Scientist: The target is a DUF1631 family protein from Burkholderiales: MTGLDPASQLAALIRVQVSSLRRRQATGPGIGRRQEPAPAAPAGSPDLATVVAQRIRSVARDDPQRERKAFRIFLETVLLSELGQELVGDPAFVLMVDHVQGQMESDPDLAKAAGDASRLLLKSADGAD

The starting design is a 74-residue minibinder: MPSEKEEIIEYFKVAKGIYKIMLNILEDKNLKAYKLIDDYLALISPSPKDKEEKIERLIKRFKKKIKELEKLLN

This is the structural model for those sequences.
Amino acid sequence: MTGLDPASQLAALIRVQVSSLRRRQATGPGIGRRQEPAPAAPAGSPDLATVVAQRIRSVARDDPQRERKAFRIFLETVLLSELGQELVGDPAFVLMVDHVQGQMESDPDLAKAAGDASRLLLKSADGAD
Amino acid sequence: MPSEKEEIIEYFKVAKGIYKIMLNILEDKNLKAYKLIDDYLALISPSPKDKEEKIERLIKRFKKKIKELEKLLN
């Protein structure tokens, strides 16, 4: 498979999370205080947050459900990364995402976290112009 | 400048919620969502035993991810 694979992009997000954790575990705090203009990311290989932001920008800014759609894009990306990219376009995947999203919306703590994450995703997408 | 840590924390919270819901699905065979995952894994598995091993590995992986996320959030 050529091109930008969503599973690879989620793996990049996980690597960013692991790199942040390793940086705090690493010897010597001096390593992290130098100028860090553009660590790590391979040239031309967008991370997961960038891909999600690009797809969110395709949602109309005046859409009254923009937050919910942004969250759904993020949720789908995570699920495909864990279950397999072959689920893209499978009607059963749509039903699975509906179930997960509904469960998150019915739990007050998860619904709040999803709303907070969605607003951050929208802020990132809007700021990337 | 927004804190990298603050953005990561919000993603950790959402990721933890997703993994918890997925774990609940994998552990309740009566859910329609379980059937969807089970059917998909059966399609890509050479045998019913191999499918069950995949489900078991997913459960173990999600539990590990939840524990790692809880550690990072505390």

Where do they meet?

Colleague: Binder helix 1 lies along a hydrophobic surface including target F71, F74 and M104. Helix 2 covers target M96 and H99, and helix 3 reaches target E82. All structures here are modeled, so every binding effect is a prediction, not a measurement.

Scientist: Predicted gain, loss or no change from binder edits K5→Y/L72→I?

Colleague: No change. Neither position holds a steady target contact before or after, though the pose shifts. The start remains the working design.

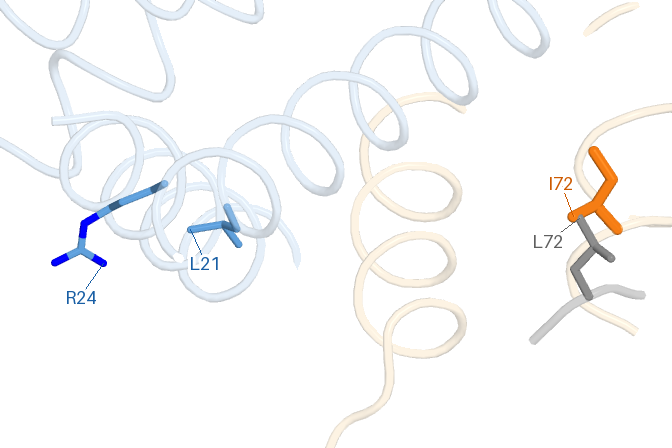
Binder L72→I near target L21 and R24, with the old side chain gray, the new one orange and target residues blue. The close-ups each come from a single predicted structure, whose polar contacts are dashed; a bond that most other predictions lack is treated as absent in the text.

Scientist: Is modeled binding stronger or weaker with E10→M/I18→M?

Colleague: About equal, so neither edit stays. Binder M10 replaces a like charge near target D116 with packing against D116 and L120. Binder M18 meets the same hydrophobic partners as isoleucine.

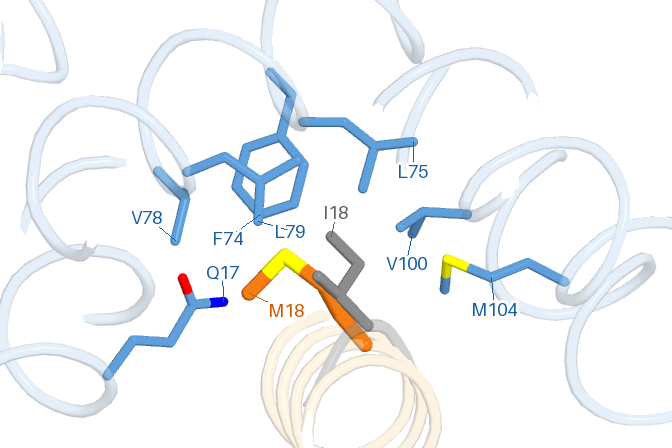
Binder I18→M among target L75, V78 and M104.

Scientist: What would you anticipate from E10→G?

Colleague: A large predicted improvement, making this the working design. Glycine only grazes target A113, D116 and A117, the pose shifts, and binder E7 gains a salt bridge to target K123. The methionine candidate also removes the charge, so small size probably matters, letting the helix settle closer.

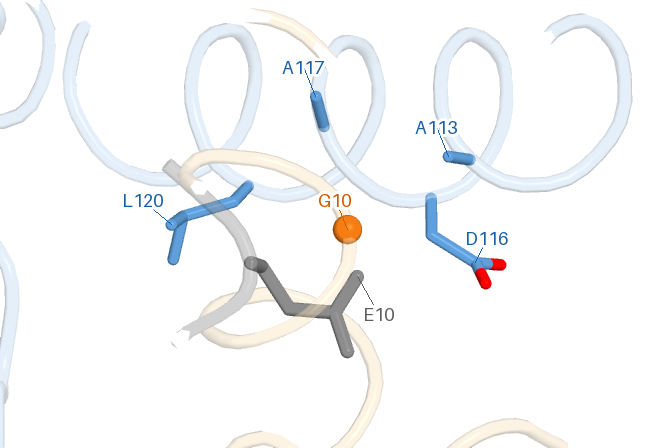
Binder E10→G beside target A113, D116 and A117.

Scientist: Should E6→G bind worse than the working design?

Colleague: No, it should bind about the same, and it isn't kept. Either residue only brushes target D116.

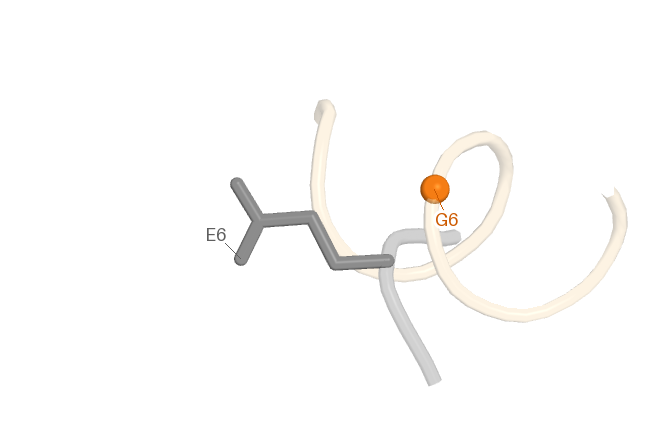
Binder E6→G, with no target residue close enough to draw.

Scientist: Before I order Y11→F, is it expected to bind better or worse?

Colleague: Worse. Binder Y11 hydrogen-bonds to the target backbone at G44, S45 and A49. Phenylalanine lacks the hydroxyl and rests against target F74, A117 and L120 in a shifted pose, apparently without making up for those bonds.

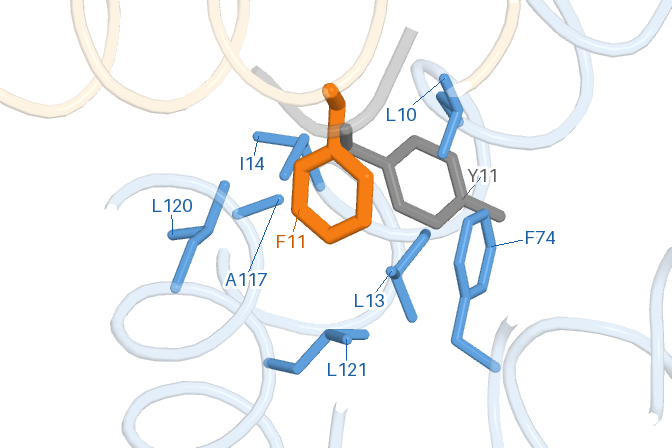
Binder Y11→F among target F74, A117, L120 and L121.

Scientist: Gain, loss or no change from G17→L?

Colleague: A large predicted loss. Glycine sits lightly against target M104 and L110, whereas leucine meets target A113 and A117 in a different pose. The original arrangement probably has no room for it.

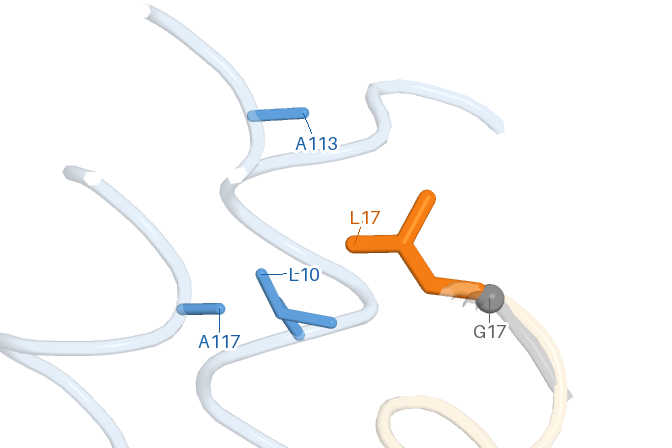
Binder G17→L near target L10, A113 and A117, with the old binder laid onto the new pose.

Scientist: Stronger or weaker with I25→V/Y40→F?

Colleague: Weaker, as modeled. The shorter valine nearly loses target H99. Phenylalanine keeps contact with target L87 but loses tyrosine's hydrogen bond to the target L83 backbone. Either edit could be responsible.

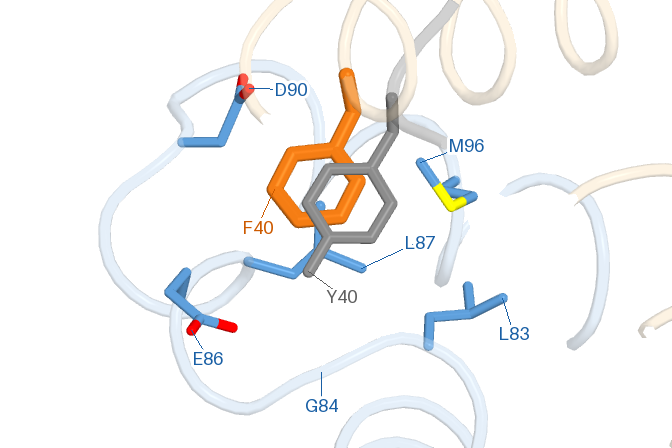
Binder Y40→F beside target L83, E86 and L87.

Scientist: What would you expect from I37→R?

Colleague: A predicted decline. Isoleucine rests on target M96, while arginine finds no steady partner, and binder L36 loses that methionine too. A charged side chain seems poorly suited to this nonpolar patch.

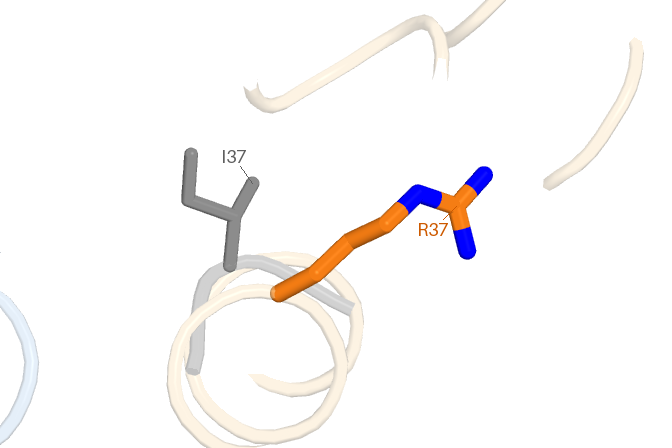
Binder I37→R, with the old binder laid onto the new pose and no target residue close enough to draw.

Scientist: In deciding what to keep, should I expect I8→H to bind worse?

Colleague: Yes, far worse in the prediction. Isoleucine only skims target L120, and histidine has no steady contact, which hardly explains so large a drop. The pose does shift, costing binder E7 and Y11 some contacts.

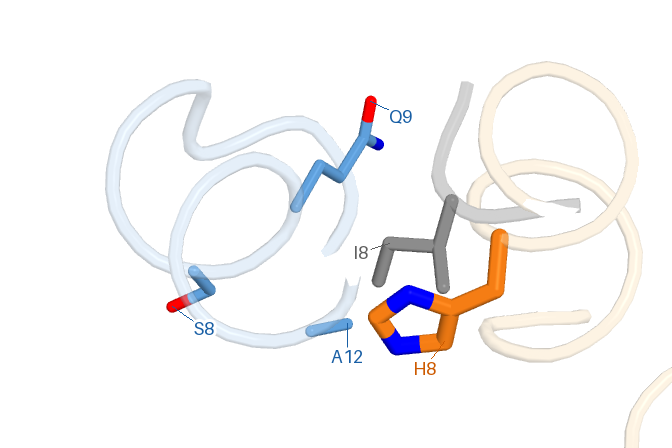
Binder I8→H near target S8, Q9 and A12, with the old binder laid onto the new pose.

Scientist: Is Y11→H predicted to bind better or worse?

Colleague: Far worse. Histidine hydrogen-bonds to the target A117 backbone but gives up tyrosine's backbone bonds and its packing on target F74 and L121. A more polar ring may fit these hydrophobic surroundings poorly.

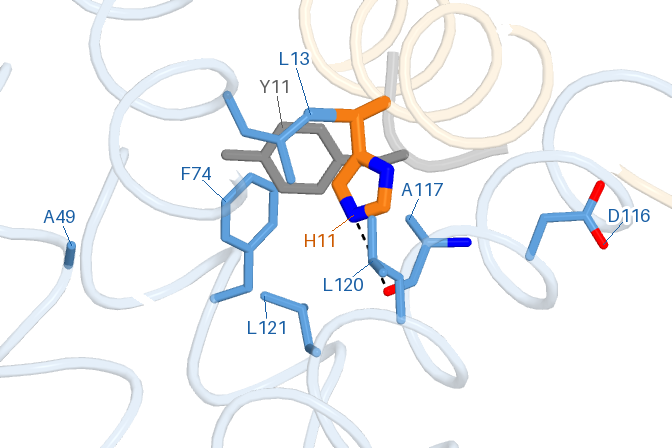
Binder Y11→H among target L13, F74, A117 and L120.

Scientist: Gain, loss or no change from Y11→L/A33→I?

Colleague: A predicted gain, and both edits join the working design. Leucine loses the backbone bonds but sits against target F74, A117 and L120. Isoleucine keeps alanine's contact with target H99 and also reaches M96. Tyrosine's bonds thus appear dispensable in this combination, though neither edit can be credited alone.

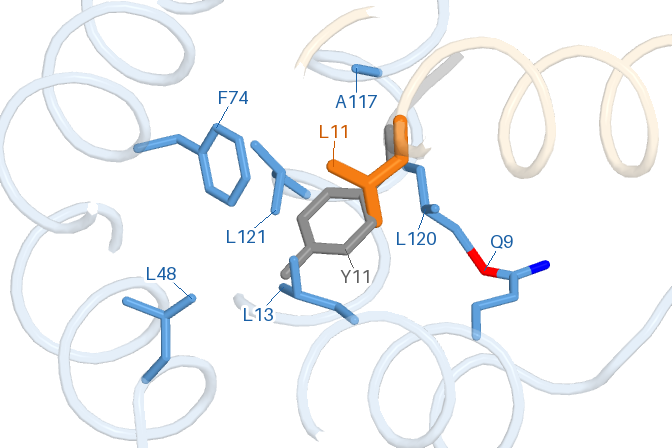
Binder Y11→L among target F74, A117 and L120.

Scientist: Which word fits K13→I/L58→N, stronger or weaker?

Colleague: Weaker, by prediction. Binder position 13 touches target A113 either way, but asparagine gives up most of leucine's contact with target L83. That lost hydrophobic packing is a plausible cause, though it isn't isolated.

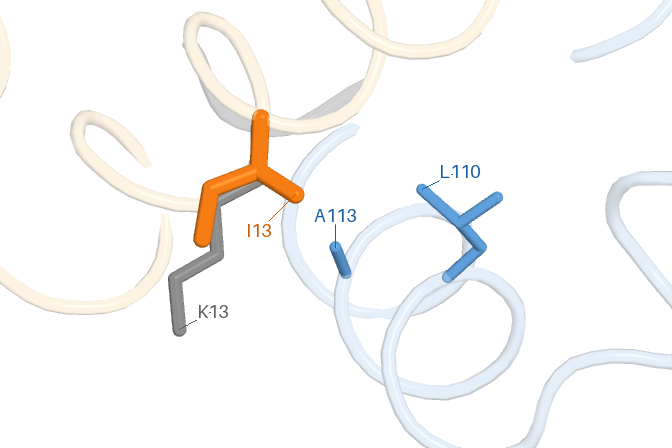
Binder K13→I beside target L110 and A113.

Scientist: What outcome would you anticipate for E7→Q?

Colleague: Essentially no predicted change, so glutamate stays. The salt bridge to target K123 becomes a hydrogen bond, and glutamine lies along target D116, R119 and L120. The charge itself seems optional.

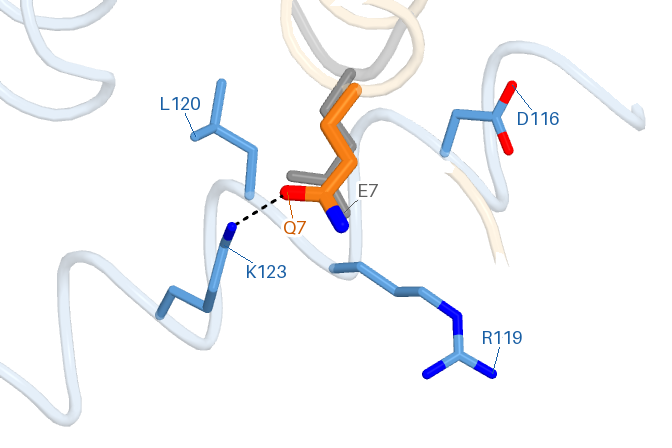
Binder E7→Q beside target D116, R119, L120 and K123.

Scientist: Should the V14→I/R61→K candidate bind worse than the working design?

Colleague: No, it should be about the same, and it isn't carried forward. Isoleucine shares valine's partners, including target F71, F74 and M104. Lysine preserves the salt bridge to target E82, without arginine's hydrogen bond to its backbone.

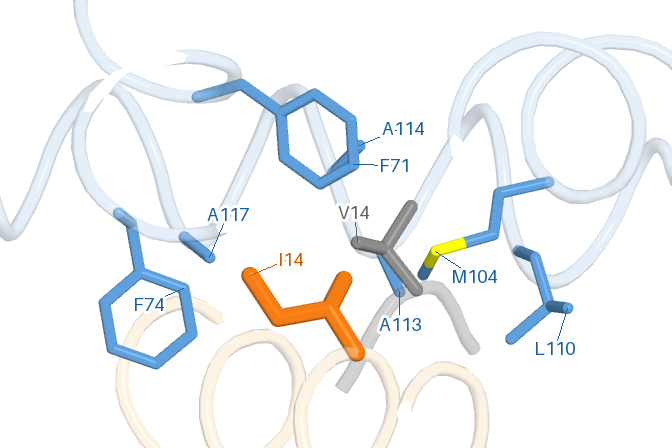
Binder V14→I among target F71, F74 and M104.

Scientist: If I order I37→W, should I expect better or worse binding?

Colleague: Far worse, as computed. Tryptophan keeps target M96 and reaches L83, but binder I33 loses the former and binder Y40 loses the latter, including its backbone hydrogen bond. The bulky ring probably crowds its neighbors.

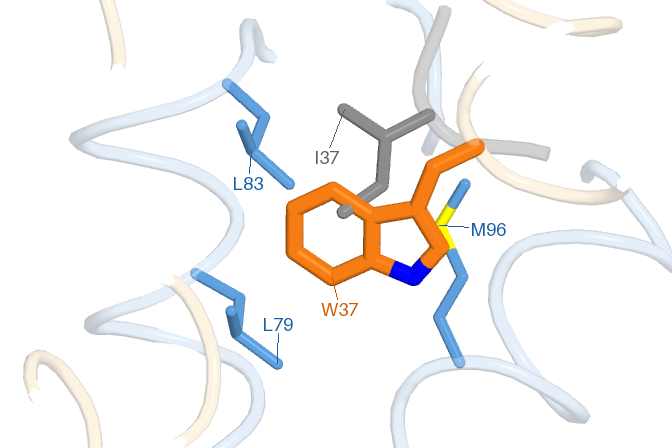
Binder I37→W beside target L79, L83 and M96.

Scientist: Gain, loss or no change from M1→S/L31→H?

Colleague: A predicted gain, and both enter the working design. In a binder loop where leucine has no steady contact, histidine packs against and hydrogen-bonds to target H99, although binder I25 and Y40 lose some contacts. Binder position 1 has no steady partner either way, so histidine is the likelier contributor, but the pair doesn't prove it.

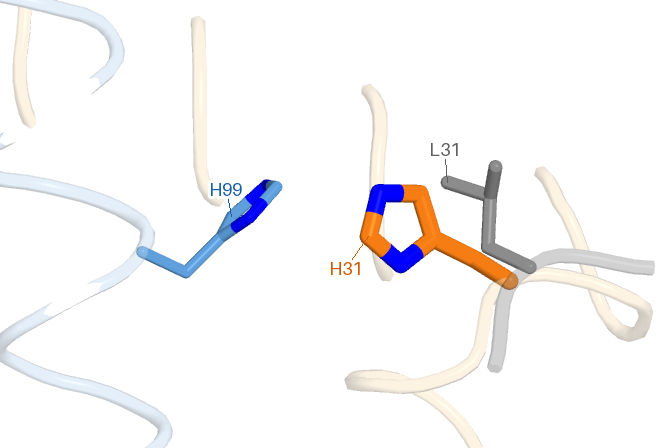
Binder L31→H beside target H99.

Scientist: Stronger or weaker with Y19→H/L36→V?

Colleague: Neither; predicted binding is about equal, so the working design stands. Histidine retains tyrosine's hydrogen bond to target E82 but loses its packing. Valine keeps target A92 and L95 and adds M96, which binder I33 loses.

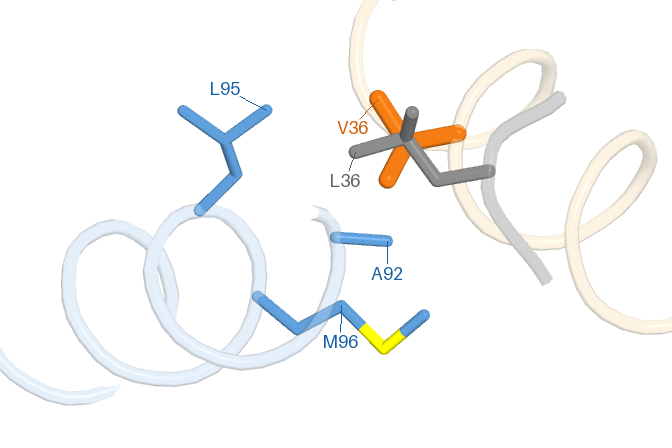
Binder L36→V beside target A92, L95 and M96.

Scientist: Which design comes out best overall?

Colleague: The one carrying M1→S/E10→G/Y11→L/L31→H/A33→I, predicted to bind far better than the start, with a confidently modeled interface: SPSEKEEIIGLFKVAKGIYKIMLNILEDKNHKIYKLIDDYLALISPSPKDKEEKIERLIKRFKKKIKELEKLLN

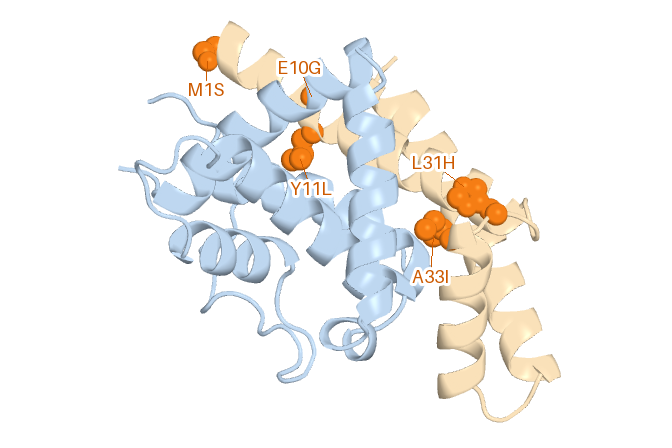
The final complex, with the target pale blue, the binder pale orange and side chains that differ from the start as orange spheres.

Scientist: So what does this target want from a binder?

Colleague: The predictions favor a hydrophobic face on helix 1, with binder L11, V14, I18 and I21 covering the surface around target F74 and M104, and glycine at binder positions 10 and 17. On helix 2, they favor medium-sized aliphatic residues at 33 and 37 against target M96, with binder Y40 bonding to the target L83 backbone. Binder L58 covers that same leucine.

Around this core, the favored design uses polar partners: binder H31 for target H99, glutamate or glutamine at binder position 7 for target K123, and a hydrogen-bonding ring at binder position 19 plus a positive charge at 61 for target E82.

In the binder, the predictions argue against bulk at 17, histidine at 8 or 11, phenylalanine alone at 11, and arginine or tryptophan at 37. They also disfavor the pairs I25→V/Y40→F and K13→I/L58→N, each of which gives up contact with target L83.